An aspartate stood at one end of the site, its negative charge at the head of a helix lined with valine, leucine and alanines. It belonged to our target, a flagellar basal body-associated FliL family protein from Desulfovibrio.

The target's sequence: GAAQQSPPAGARIERQSDLPRSSGMVLPLPPVTVNLSDPGGRRYLKLGMEVEVNADVSAELKAHSARIRDAVIMLLAGKSYGDISTPDGKVLLKAEIAARLNQILGAQRVVRVYLTDFVVE

Our starting minibinder, 64 residues long: SESARRESRLEKTLEKFLKYFDPEFVNQFIDLLEELEESGGSDKEIEEFFEIMEEMIKEYEKSQ

Co-folded model of the target and the binder:
């Protein structure tokens, strides 16, 4: 349909301001390197990530490291370089990563994703 | 109308999201949606965002 500018979810739902913002823990994820499909040749994306979590899941992240890497690679395989190089493409990528990590963890532990390295060669 | 149907789907999706997921996580997705709208997110990108939310809801329900 037409471009529907829904009110921001934050405007409709009000932030949960009674919850402390001290989730506080930031954990690194293994870096990911993928070949991107480009019409003019091969490009590589090196993606560095950290996650802010609301509970110490460092052992779980290690236990699932291969599943996490695979999930991120599969997300990137479904995207063109043009899709991920824009600010809005990076926002979508963050949302997708958070969703897959929380799916793998079996609980909503990841509260924020930081793209700490985004290098295309 | 299609706009009314889309609005109803959004409301249902957001209600489940708030019901199933922890407030800090919900706030993160609100932040991301706001960032997407501020960056000029297209209808396609907004639809993809809703699809991400719906998939998370489905996976939560499957794991119950």
């Amino acid at each position: 349909g037409a471009a529907q500018q829904s009110p921001p979810a934050g405007a409709r739902i009000e932030r949960q301001s009674d919850l402390p913002r001290s989730s506080g823990m930031v954990l690194p994820l293994p870096p990911v390197t993928v070949n991107l499909s480009d019409p003019g040749g091969r490009r590589y994306l090196k993606l560095g990530m950290e996650v802010e979590v609301n509970a110490d899941v460092s052992a779980e992240l290690k236990a699932h490291s291969a599943r996490i890497r695979d999930a991120v690679i599969m997300l990137l395989a479904g995207k063109s370089y043009g899709d991920i190089s824009t600010p809005d493409g990076k926002v979508l990528l963050k949302a997708e990563i958070a969703a897959r990590l929380n799916q793998i963890l079996g609980a909503q532990r990841v509260v924020r994703v930081y793209l700490t390295d985004f290098v295309v060669e | 109308s299609e706009s009314a149907r889309r609005e109803s789907r959004l409301e249902k999706t957001l209600e489940k999201f708030l019901k199933y997921f922890d407030p800090e996580f919900v706030n993160q997705f609100i932040d991301l949606l706001e960032e997407l709208e501020e960056s000029g997110g297209s209808d396609k990108e907004i639809e993809e965002f809703f699809e991400i939310m719906e998939e998370m809801i489905k996976e939560y329900e499957k794991s119950q």

Nothing here was measured: the structures were predicted, and every verdict on binding was inferred from them. The binder's second and third helices lay against the site, and each mutant was made from the best design so far, the parent.

## Position 28

Evaluating glutamine 28 to methionine suggested better binding. In the binder's second helix, glutamine had rested against the target's Val111 and Arg112. Methionine kept both and also reached Ala98, so a flexible, nonpolar chain probably suited this patch. This mutant became the parent.

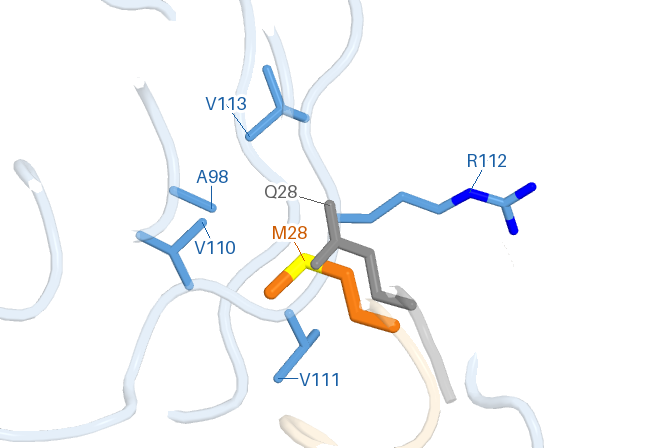
Glutamine 28 (gray) to methionine (orange), with target Ala98, Val111 and Arg112 (blue). The close-ups each come from a single predicted structure, whose polar contacts are dashed; the description keeps to bonds found in a majority of the models.

## Position 45

Next came glutamate 45 to arginine, in the third helix, and predicted binding was enhanced. Glutamate had sat beside that target aspartate, Asp88, negative against negative. Arginine formed a salt bridge with it and hydrogen-bonded to the target's Asp83 backbone, apparently turning repulsion into attraction. The mutation was carried forward.

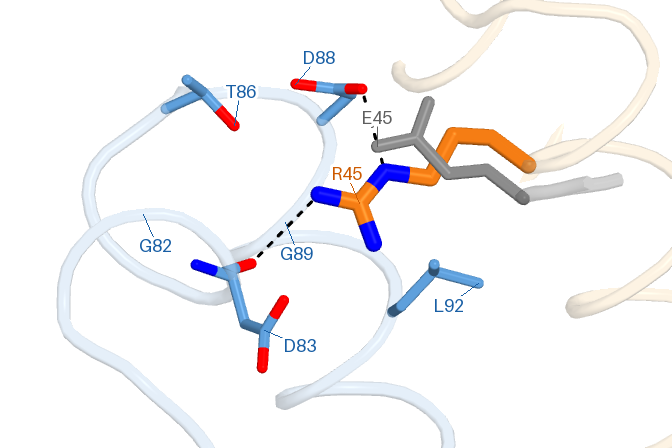
Glutamate 45 to arginine, with target Asp83, Asp88 and Leu92.

## Position 14

As a result of leucine 14 to phenylalanine, computed affinity was neither gained nor lost. Both side chains leaned from the first helix onto the target's Ile13, and the ring found no further partner. Leucine stayed.

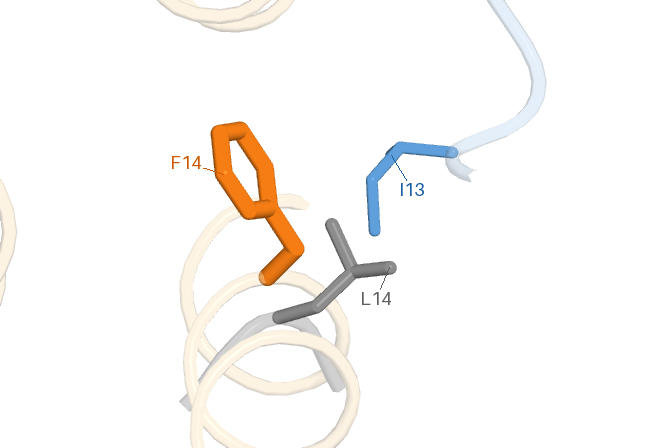
Leucine 14 to phenylalanine, with target Ile13.

## Position 35

With glutamate 35 to aspartate, the binder was expected to bind about as tightly. The shorter second-helix side chain still touched the target's Val91 but lost its salt bridge to Lys94, perhaps offset by new contacts elsewhere. The parent stood.

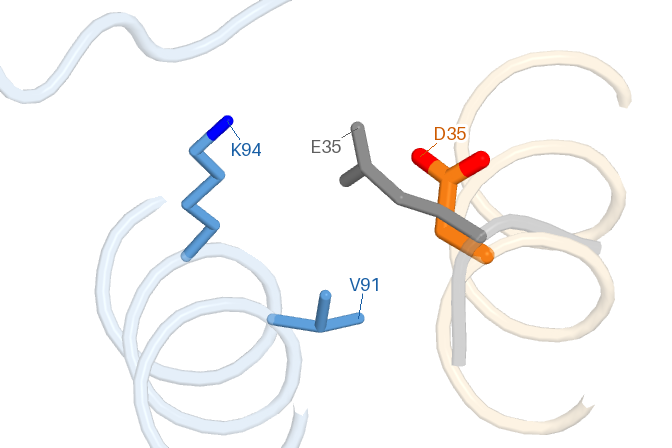
Glutamate 35 to aspartate, with target Val91 and Lys94.

## Position 22

Modelling aspartate 22 to leucine suggested essentially unchanged binding, and it was not kept. This loop residue hydrogen-bonded to the target's Gln108 through its own backbone, which leucine could do too.

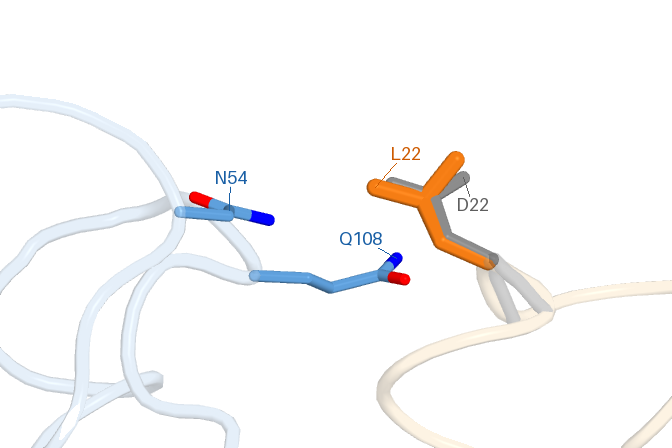
Aspartate 22 to leucine, with target Asn54 and Gln108.

## Positions 21 and 33

Phenylalanine 21 to leucine came with leucine 33 to tryptophan, and predicted binding was diminished. The binder's Leu21, in the loop, still met target Gln108, while its second-helix Trp33 found no lasting partner. Binder Phe29 and Phe49 both lost target Ala95. That loosened packing may explain the rejection, though neither mutation could be singled out.

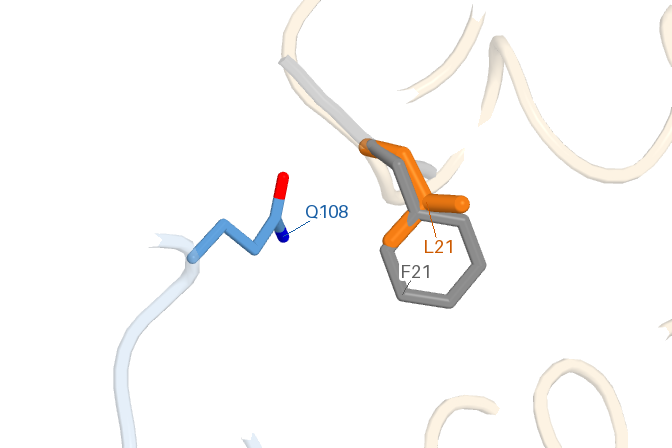
Phenylalanine 21 to leucine, with target Gln108.

## Position 41

Through glycine 41 to phenylalanine, predicted affinity was lost. Glycine had only grazed the target's Asp88, and phenylalanine merely brushed its Pro8, so contacts explained little. Possibly the turn between the second and third helices needed the flexibility of glycine, which stayed.

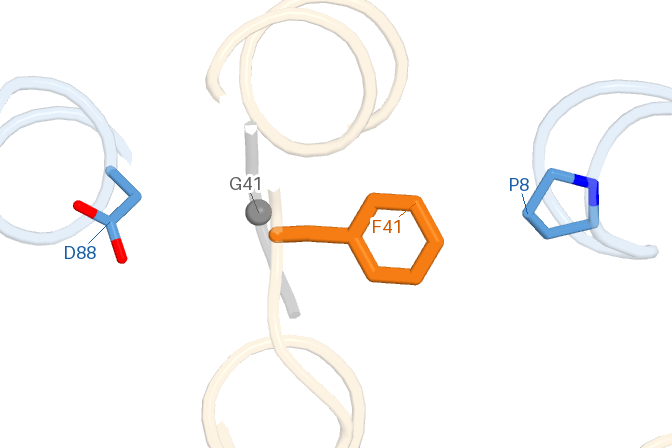
Glycine 41 to phenylalanine, with target Pro8 and Asp88.

## Position 52

With isoleucine 52 to tryptophan, the binder was expected to bind far less tightly. Isoleucine had pressed from the third helix against the target's Glu96. The mutant could not be placed reliably and was dropped, so crowding by the large ring remained only a guess.

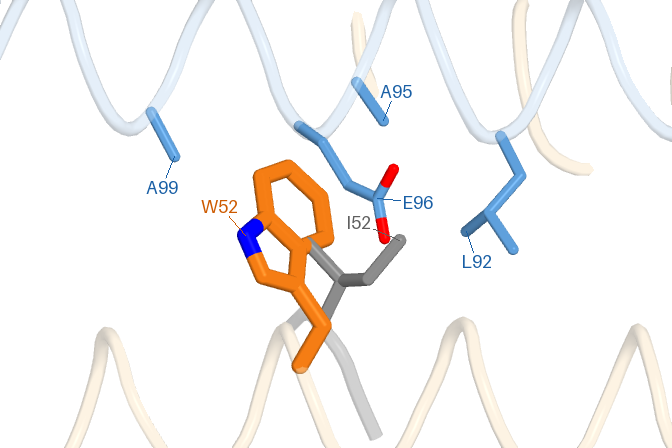
Isoleucine 52 to tryptophan, with target Leu92, Ala95, Glu96 and Ala99.

## Positions 18 and 50

Evaluating leucine 18 to glutamine with phenylalanine 50 to proline suggested far poorer binding. First-helix position 18 traded packing on target Gln16 for a hydrogen bond to the target's Glu14 backbone. Position 50 had no stable target contact either way. Proline may have disrupted the third helix, but the discarded pair was never tested separately.

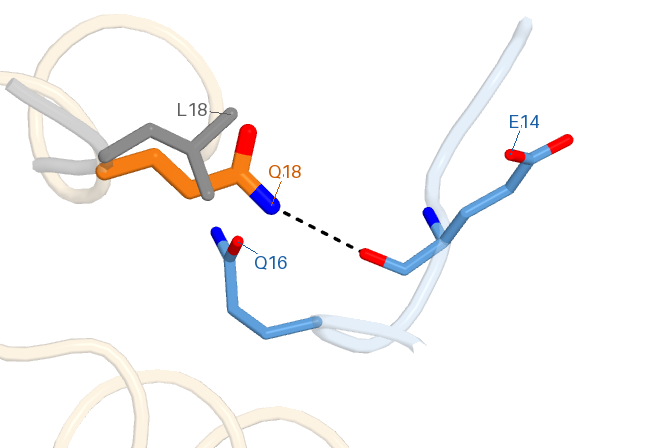
Leucine 18 to glutamine, with target Glu14 and Gln16.

## Positions 22 and 48

Aspartate 22 to leucine returned with glutamate 48 to lysine. Modelled binding weakened, and the parent stood. The loop still held target Gln108, and third-helix position 48 still met target Leu92. Since the leucine alone had been neutral, suspicion fell on lysine, whose positive charge may have sat badly near the binder's own Arg45.

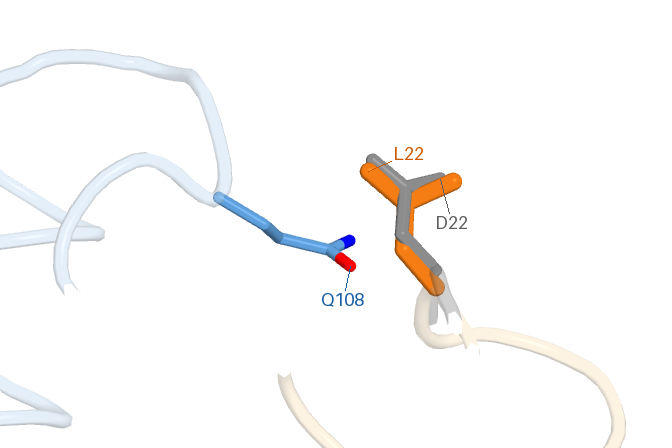
Aspartate 22 to leucine, with target Gln108.

## Position 24

Glutamate 24 to aspartate left computed affinity about where it was. Early in the second helix, glutamate had hydrogen-bonded to the target's Asn54 and Ser22 backbone, whereas aspartate lay against its Val111. Salt bridges to target Arg15 also vanished, so the contacts did not explain the tie. Glutamate stayed.

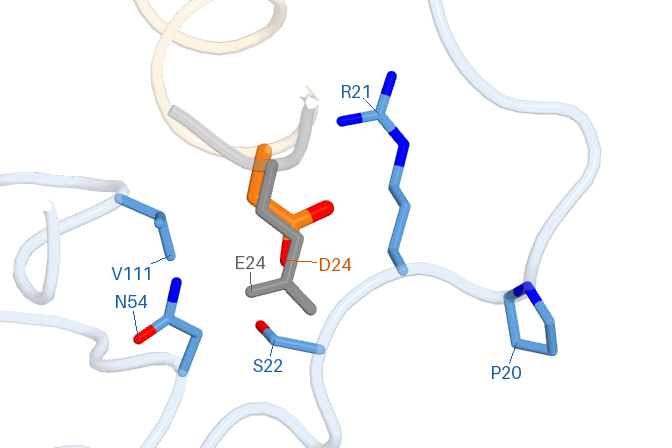
Glutamate 24 to aspartate, with target Ser22, Asn54 and Val111.

## Positions 35 and 45

With glutamate 35 to aspartate and arginine 45 to lysine, the binder was expected to bind less tightly. Aspartate again lost target Lys94, which had been tolerated before. Lysine, though positive, made neither the salt bridge to target Asp88 nor the bond to Asp83, suggesting that arginine's branched, hydrogen-bonding tip mattered. Neither mutation was kept.

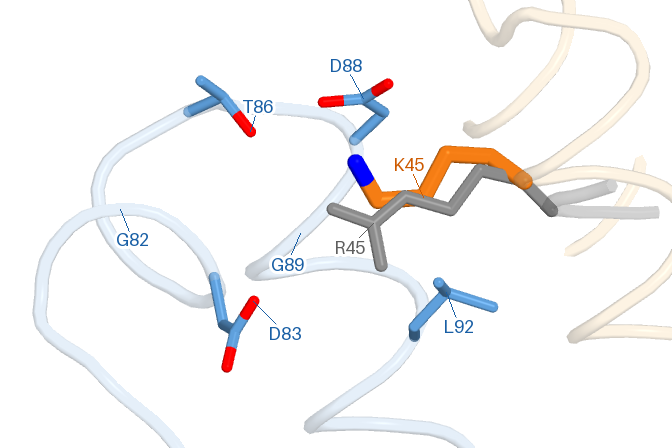
Arginine 45 to lysine, with target Asp83, Asp88, Gly89 and Leu92.

## Position 31

Modelling aspartate 31 to glutamate suggested little change in binding. From the second helix, aspartate had bridged the target's Arg15 and Arg112. The longer glutamate held only Arg112, which was apparently enough, but it was not adopted.

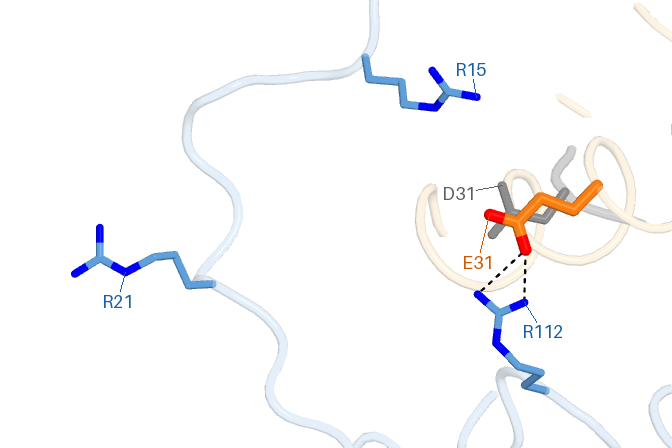
Aspartate 31 to glutamate, with target Arg15 and Arg112.

## Position 49

Next was phenylalanine 49 to tyrosine, and predicted binding fell sharply. The third-helix ring still lay on the target's Leu92 and Ala95, but the binder shifted, losing contacts with target Ile13, Arg15 and Gln16. That nonpolar patch probably offered the added hydroxyl neither room nor a partner. Phenylalanine stayed.

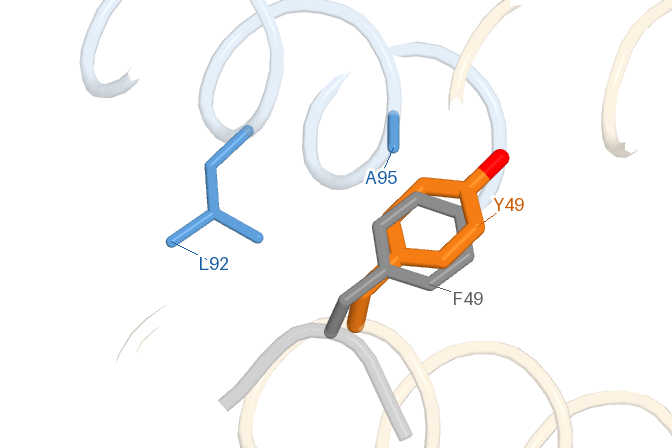
Phenylalanine 49 to tyrosine, with target Leu92 and Ala95.

## Positions 18 and 22

As a result of leucine 18 to lysine and aspartate 22 to asparagine, predicted affinity was gained. Lysine let go of target Gln16. Asparagine kept the loop's bond to target Gln108 and added one to that residue's backbone, plausibly because an amide can donate hydrogen bonds. Neither mutation was tested alone, and both entered the parent.

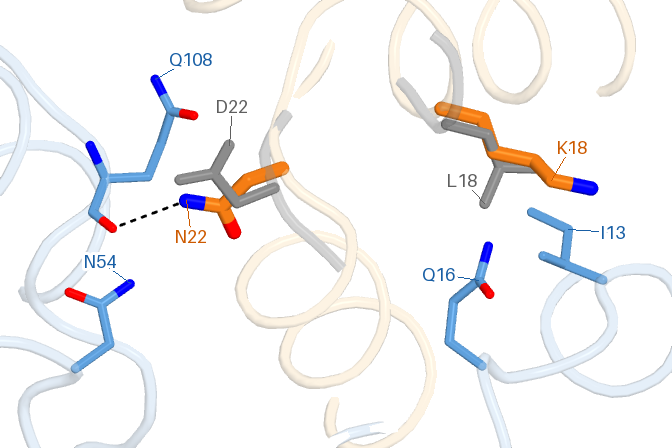
Aspartate 22 to asparagine and leucine 18 to lysine, with target Gln16 and Gln108.

## Position 7

With glutamate 7 to glutamine, the binder was expected to bind about as tightly. Removing this first-helix charge broke a salt bridge to target Arg12, which seemingly contributed little. The parent stood.

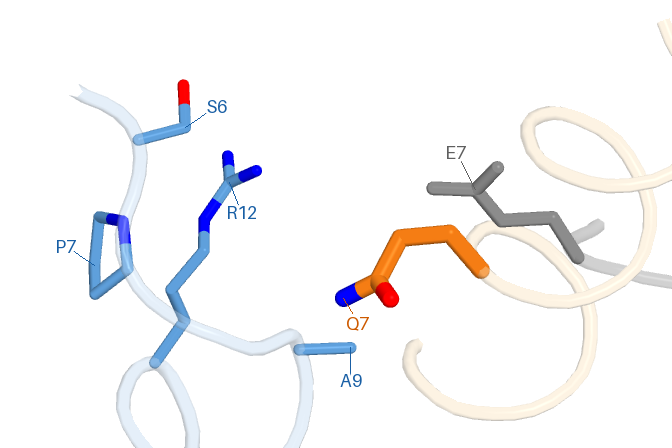
Glutamate 7 to glutamine, with target Arg12.

## Position 59

Evaluating glutamate 59 to phenylalanine suggested similar binding. Late in the third helix, a hydrogen bond to target Gln103 gave way to packing against it, apparently an even trade. Glutamate remained.

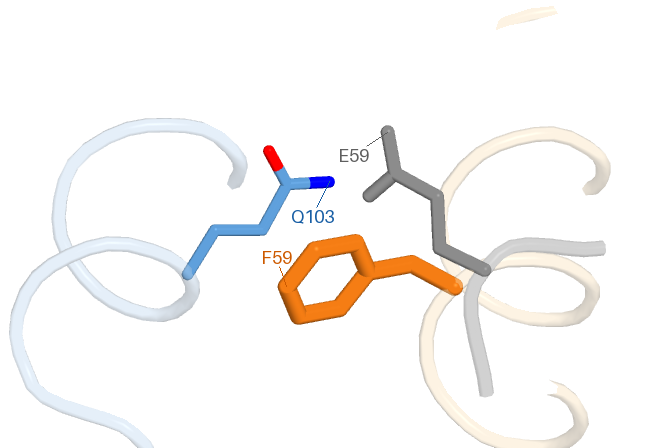
Glutamate 59 to phenylalanine, with target Gln103.

## Positions 7 and 21

Glutamate 7 to glutamine was paired with phenylalanine 21 to leucine. Predicted binding was diminished, and both were dropped. The bridge to target Arg12 broke again, leucine scarcely reached target Gln108, and the second helix lost contacts with target Val91, Ala95 and Arg112. Glutamine alone had been neutral, so the missing ring was the likelier cause.

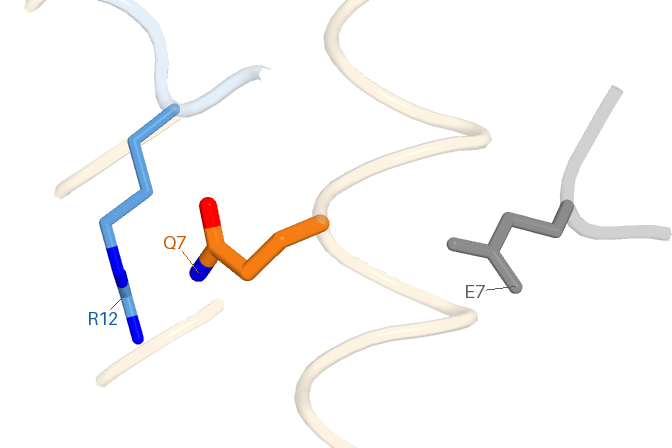
Glutamate 7 to glutamine, with target Arg12 and the old binder laid onto the new pose.

## The overall best

The best design carried Lys18, Asn22, Met28 and Arg45. Its interface was confidently modelled, and it was predicted to bind far better than the start.

Its sequence: SESARRESRLEKTLEKFKKYFNPEFVNMFIDLLEELEESGGSDKRIEEFFEIMEEMIKEYEKSQ

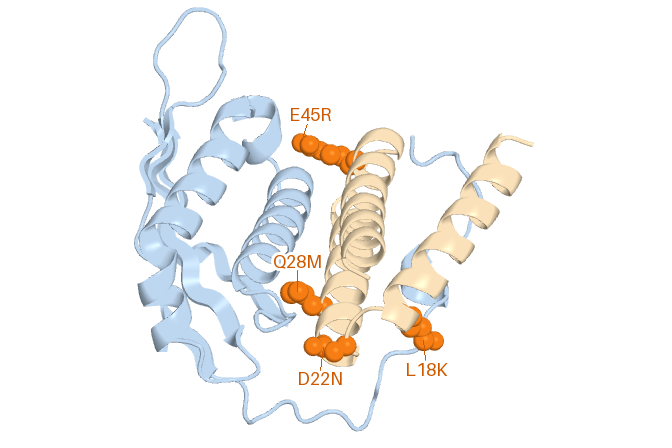
The final complex, target pale blue and binder pale orange, with mutated side chains as orange spheres.

So what did this target want? The predictions favored arginine at binder position 45, facing target Asp88, over glutamate and probably lysine. They favored a nonpolar centre: Met28 against target Ala98 and Val111, Phe49 on target Leu92 and Ala95, and Ile52 alongside. In the binder's loop, they leaned toward Phe21 and Asn22 beside target Gln108, the asparagine tested only with Lys18.

They disfavored tyrosine at 49, tryptophan at 52 and phenylalanine at 41, along with the double mutants containing Trp33, Lys48 or Pro50. The single substitutions tried at binder positions 7, 14, 24, 31, 35 and 59 made little predicted difference.